# Fitting a nanobody to a charged helix and a strand edge on a DUF3906 protein

This site on a DUF3906 domain-containing protein from Bacillaceae poses a mixed chemical problem. A helix presents a phenylalanine among acidic and basic side chains, while a neighbouring strand offers nonpolar residues and backbone hydrogen-bonding groups. A nanobody has to cover the greasy surface without burying charges that lack partners.

Target sequence: MFLYRFEATIQSRVVPIVILASNDEKAFKLVDTELEKFYVKKPDVKDLLMYEKKKVSQSGGFVLDLEVLSKR

Starting nanobody: QVQLVESGGGLVQAGGSLRLSCAASGYTFSIEIMGWYRQAPGKERELVAGIFVKRDYSYYADSVKGRFTISRDNAKNTVYLQMNSLKPEDTAVYYCAASLEDDDDGFYWGQGTQVTVSS

Here is the predicted structure of the unmutated complex.
């Protein structure tokens, strides 16, 4: 199992997305699913970046500084 | 049941450009994702770029953002990787990958095409 950190650009906002999945294929499909679940209308994603991938069998995490992310 | 054929690899000097192509054939109507991975000697295969074929949006590894562009020919089940500002670190075998709807058994892979960037 892996913990993934993506950043989606929606309009002019950077939206961080954290996904738990067993492989990259499942992670990419879950990004699409989780966006649909979160928003009333599925957003128009301009870019999606995969920044980090960490194996769950080890201690780990991500720091999400929304002020830093919003400045690009 | 899906076959992927890459083309466009070769030798190029640093700062140069290449365009890779991947044509899908066989049972292609179920394809949900097409994309590119690369593997340098002694390293694990890593993401380069991908596209959700039915949503028409793209994703990239951070290391190639702004230099590489993935695109798709909607009529041909073909994806392209435009690689600009190439660096020696981009040297790898580039593999086309495809994922099918409702099939989580992993990517289908092409045979790979060698990209070599000389200084």
């Amino acid at each position: 199992m892996f913990l993934y950190r993506f950043e989606a650009t929606i309009q002019s906002r950077v939206v961080p997305i954290v996904i738990l999945a067993s492989n990259d294929e499942k992670a990419f499909k879950l990004v699409d699913t989780e966006l649909e679940k979160f928003y009333v209308k599925k957003p128009d994603v301009k870019d999606l970046l995969m920044y980090e991938k960490k194996k769950v069998s080890q201690s780990g995490g991500f720091v999400l500084d929304l002020e830093v992310l919003s400045k690009r | 049941q899906v076959q992927l054929v890459e083309s466009g690899g070769g030798l190029v000097q640093a700062g140069g450009s290449l365009r890779l192509s991947c044509a899908a054939s066989g049972y292609t109507f179920s394809i949900e994702i097409m994309g590119w991975y690369r593997q340098a000697p002694g390293k694990e295969r890593e993401l380069v770029a991908g596209i959700f074929v039915k949503r028409d949006y793209s994703y990239y590894a951070d290391s190639v953002k702004g230099r590489f562009t993935i695109s798709r020919d909607n009529a041909k089940n073909t994806v392209y990787l435009q690689m600009n500002s190439l660096k020696p670190e981009d040297t790898a075998v580039y593999y086309c990958a495809a994922s099918l709807e409702d099939d989580d058994d992993g990517f289908y892979w092409g045979q790979g095409t060698q990209v070599t960037v000389s200084s």

Every structure and binding effect here comes from computation, not experiment. Numbering is sequential along each chain and follows no antibody scheme.

In the starting model, binder S58 and Y60 pair backbone to backbone with the target strand at L48 and M50. Binder L47, F52, Y59 and F107 surround target F28, while CDR3 reaches target E25 and K29. Each variant is built on and compared with the incumbent, the best design so far.

## F107D

Here is the call for F107D: predicted binding is down. Binder F107, in CDR3, rests against target E25 and F28, whereas the aspartate variant cannot be placed reliably. Trading a ring for a carboxylate beside E25 probably costs packing and adds repulsion.

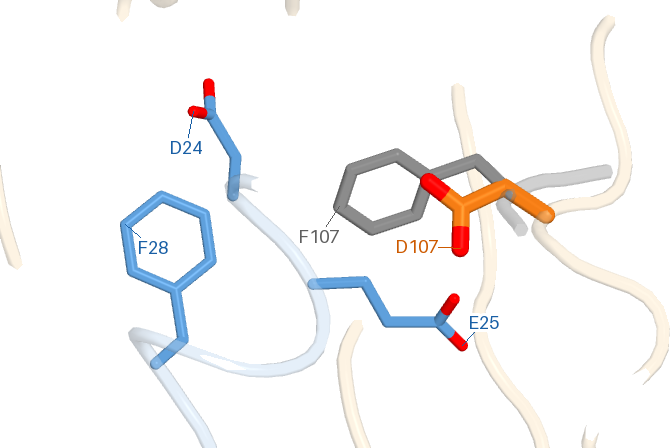
F107D laid onto the incumbent's pose near target D24, E25 and F28, with the old side chain gray, the new one orange and target residues blue. Dashes in these pictures mark polar contacts in a single prediction; the description keeps to bonds found in a majority of the models.

## G106A

Summary for G106A: a predicted setback. The backbone of binder G106 hydrogen-bonds to target E25, and with alanine the complex becomes uncertain. Glycine may permit a CDR3 conformation that even a methyl group disturbs.

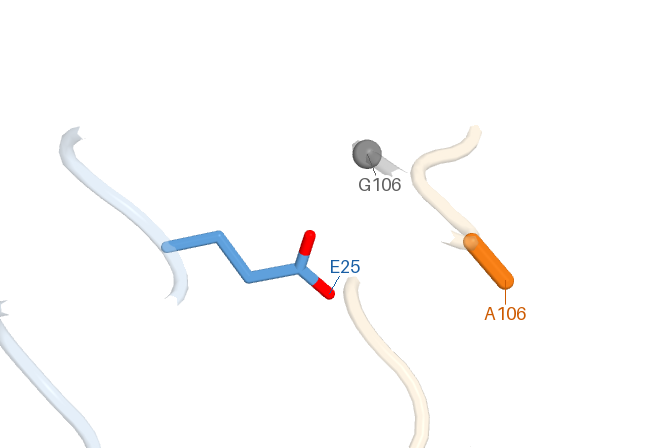
G106A laid onto the incumbent's pose, beside target E25.

## G106Y

G106Y goes down as a computed regression from the incumbent. No dependable pose shows whether the backbone bond to target E25 survives. Since small and large replacements both lose, backbone geometry or tight space is a plausible cause.

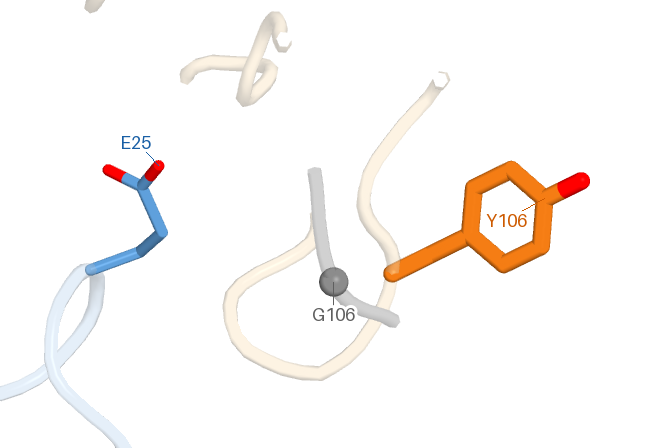
G106Y beside target E25.

## I33D

The I33D variant, modelled with the target, is seemingly a weaker binder. Binder I33, in CDR1, lies against target K29. Aspartate could in principle pair with that lysine, but no clear binding mode emerges, suggesting that nonpolar contact matters more here.

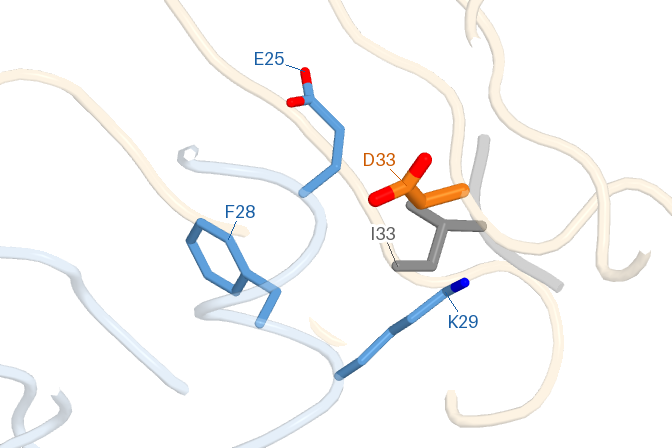
I33D with target E25, F28 and K29.

## R55G

The call for R55G is that predicted binding drops. Binder R55, in CDR2, forms a salt bridge with target D32 and touches the like-charged K42. The glycine variant has no settled pose, so losing the bridge and packing may outweigh any relief from repulsion.

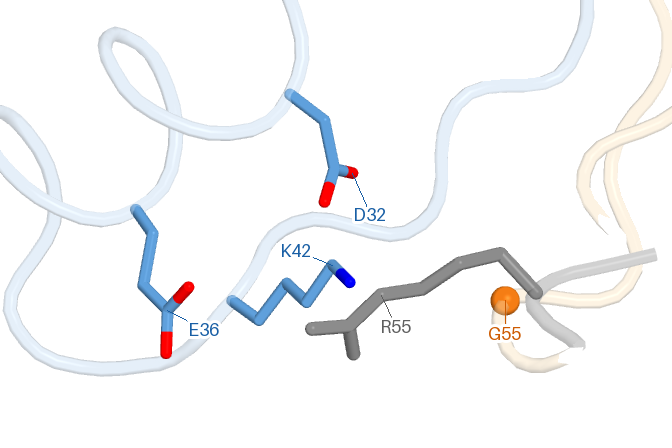
R55G with target D32, E36 and K42.

## L100W

Summary for L100W: a neutral change in the prediction, so it is not kept. Binder L100 bonds to target K29 through its backbone, which may explain the indifference to side-chain size. The tryptophan variant's pose is uncertain, however, so that reading is tentative.

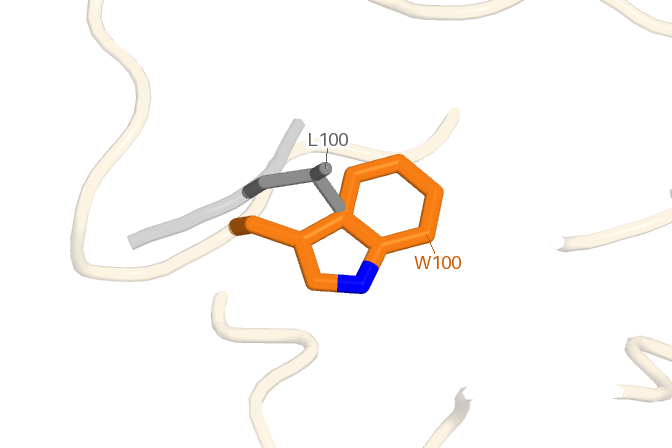
L100W, with no target residue close enough to draw.

## F52N/F107Y

F52N/F107Y registers as a predicted regression from the incumbent. Both binder phenylalanines contact target F28, and F107 also meets target E25. One becomes a small amide and the other gains a hydroxyl, but the resulting pose is unreliable and neither substitution can be blamed separately.

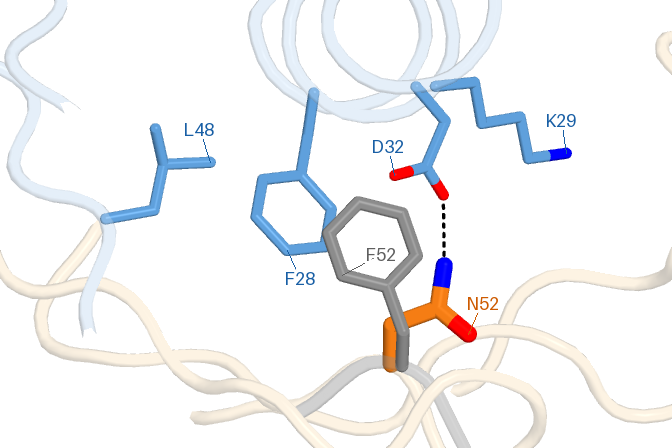
The F52N substitution of this pair, with target F28, K29, D32 and L48.

## G106N

Modelled in the complex, G106N appears to bind more weakly. Asparagine offers hydrogen-bonding groups, yet yields no trustworthy arrangement to replace glycine's backbone bond with target E25. This strengthens the inference that the loop needs glycine's flexibility or small size.

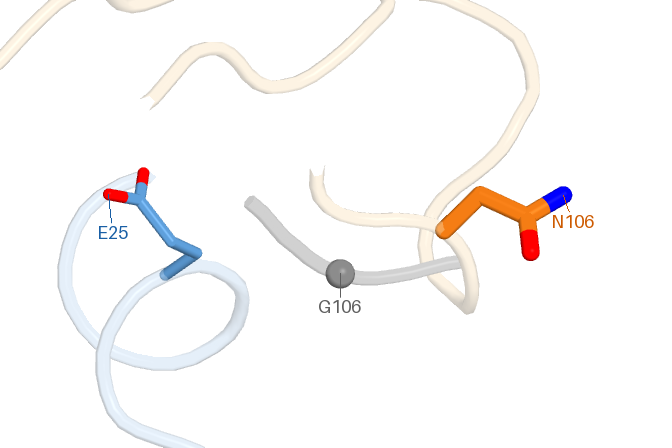
G106N beside target E25.

## S99D

Here is the call for S99D: computed binding is down. Binder S99, in CDR3, sits against target E25 and hydrogen-bonds to both E25 and K29. Aspartate leaves the docking unresolved; its charge might suit the lysine but probably repels the glutamate.

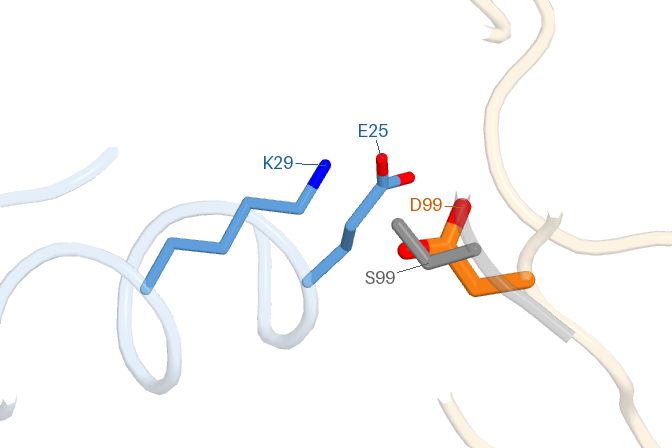
S99D with target E25 and K29.

## D103S/D105E

In summary, D103S/D105E is predicted to be neutral and is not carried forward. Binder D103 has a backbone hydrogen bond to target K29, whereas S103 only grazes E25 and K29. Binder position 105 brushes target E25 with either acid. Elsewhere, binder D104 loses its salt bridge to target K29 while binder R55 gains one to target E36, so the changes may cancel.

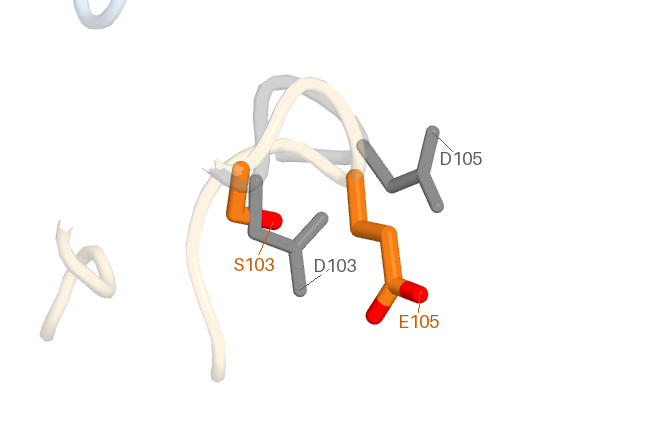
D103S/D105E, with no target residue close enough to draw.

## S99H

S99H counts as a modelled regression from the incumbent. Serine's hydrogen bonds to target E25 and K29 give way to an ill-defined complex. Histidine can also donate and accept hydrogen bonds, but its ring may be too bulky here.

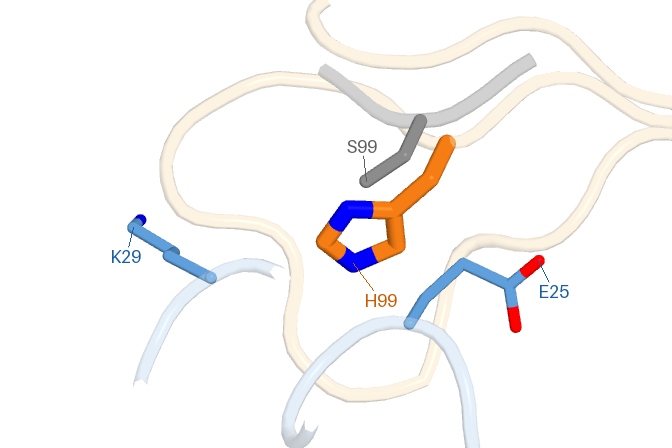
S99H with target E25 and K29.

## F52L/F107M

The modelled F52L/F107M variant is seemingly a weaker binder. Both substitutions replace rings touching target F28 with other hydrophobic groups, and no convincing pose results. Hydrophobicity alone appears insufficient for this pair, though the individual effects cannot be separated.

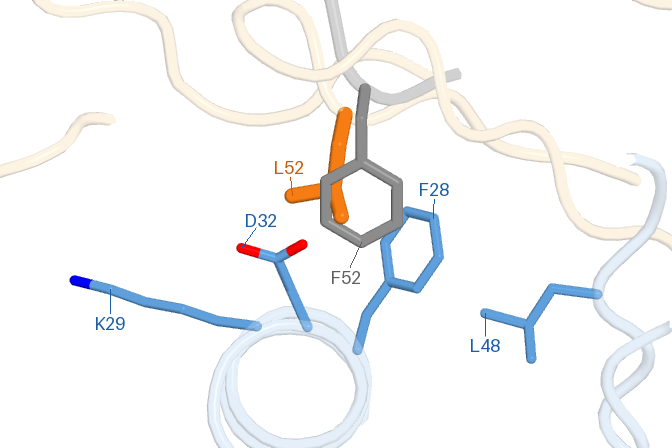
The F52L substitution of this pair, with target F28, K29, D32 and L48.

## I33L

The call for I33L is that predicted binding rises. Binder I33 contacts target K29, and leucine keeps that contact while also reaching target F28. Moving the branch point one carbon outward probably fits the same nonpolar volume better against the helix. This variant replaces the starting design as the incumbent.

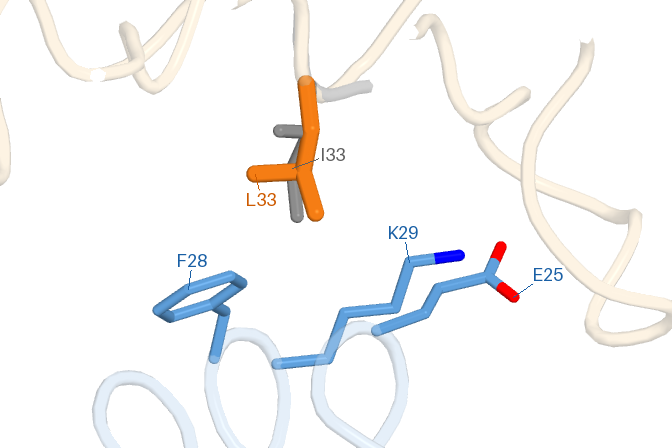
I33L with target E25, F28 and K29.

## Y57H

Summary for Y57H: a large predicted setback. In the incumbent, binder Y57 in CDR2 leans on target V45, while the histidine variant cannot be positioned with confidence. The smaller, more polar ring may cover this spot beside the paired strands poorly.

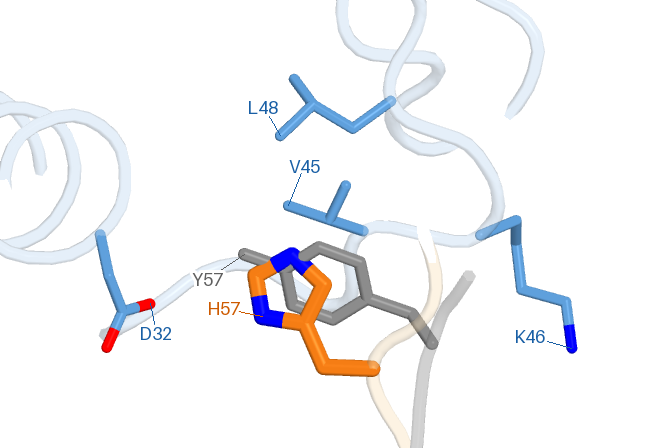
Y57H with target D32, V45, K46 and L48.

## F52N

F52N enters as a large computed improvement on the incumbent. Binder F52, in CDR2, presses against target F28 and D32, whereas N52 hydrogen-bonds to D32. An amide probably suits that carboxylate better than a phenyl ring does, and the gain comes even though binder F107 loses contact with target F28.

The same substitution loses when paired with F107Y on the starting design. That difference could reflect F107Y, the absence of I33L, or both. The incumbent now carries I33L/F52N.

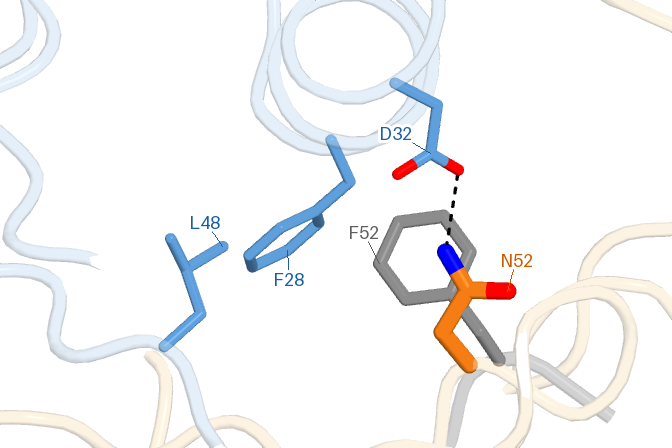
F52N with target F28, D32 and L48.

## Y57F/G106Y

Modelled with the target, Y57F/G106Y looks like a far weaker binder. In this incumbent, binder Y57 hydrogen-bonds to target D32 and lies against V45 and L48, while binder G106 bonds to target E25. The variant has no reliable pose. Phenylalanine lacks the bonding hydroxyl, and G106Y is unfavorable alone on the starting design, so either or both may contribute.

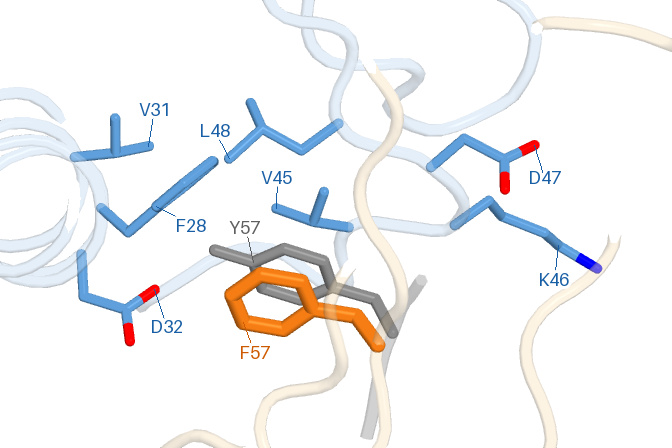
The Y57F substitution of this pair, with target residues including D32, V45 and L48.

## S99E

Here is the call for S99E: predicted binding is sharply down. Binder S99 still links target E25 and K29, and glutamate leaves the binding mode undetermined. Together with the aspartate and histidine results, this suggests that the position needs a small, uncharged hydrogen-bonding group.

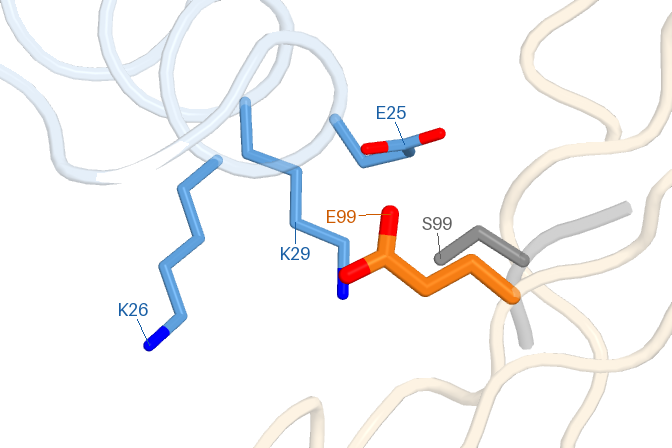
S99E with target E25, K26 and K29.

## F29S/E32Y

Summary for F29S/E32Y: a predicted improvement, making it the incumbent. Binder E32, in CDR1, forms a salt bridge with target K29 but sits near the like-charged target D32. Tyrosine gives up the bridge, stays against K29 and hydrogen-bonds to D32, plausibly turning repulsion into attraction. Meanwhile, binder L33 loses its contact with target K29.

Binder position 29 has no steady target contact before or after. E32Y is therefore the easier substitution to rationalize, but no variant isolates it.

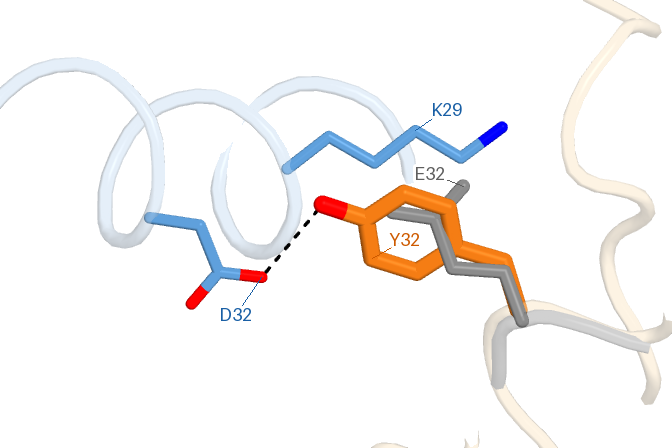
The E32Y substitution of this pair, with target K29 and D32.

## The resulting design: F29S/E32Y/I33L/F52N

The best design overall carries F29S/E32Y/I33L/F52N. It is predicted to bind far better than the start, and its interface is modelled with confidence.

Final nanobody: QVQLVESGGGLVQAGGSLRLSCAASGYTSSIYLMGWYRQAPGKERELVAGINVKRDYSYYADSVKGRFTISRDNAKNTVYLQMNSLKPEDTAVYYCAASLEDDDDGFYWGQGTQVTVSS

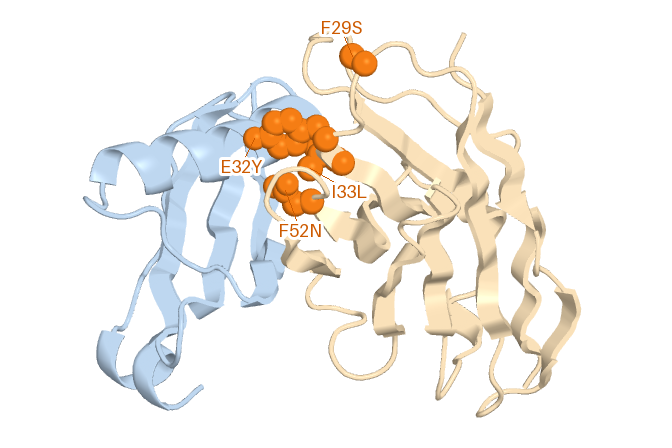
The whole final complex, with the target pale blue, the binder pale orange and side chains that differ from the start as orange spheres.

## What this target wants from a binder

The predictions favor polar partners around target D32: binder Y32, N52 and Y57 hydrogen-bond to it, and binder R55 forms salt bridges with it and target E36. They favor nonpolar cover for target F28, supplied by binder L33, L47 and Y59, and a tyrosine at binder position 57 against target V45 and L48.

The backbone pairing of binder S58 and Y60 with the target strand persists in the final model, as does the hydrogen bond from binder Y37 to target D24, although no variant tests these positions. Near target E25 and K29, the models prefer a CDR3 that keeps a small hydroxyl at 99, glycine at 106 and phenylalanine at 107.

On the binder, the predictions argue against acids at 33, 99 and 107, histidine at 57 or 99, added bulk at 106, and removal of the R55 side chain. They also argue against dismissing a substitution because it loses as part of a pair, since it may be favored alone on a different incumbent.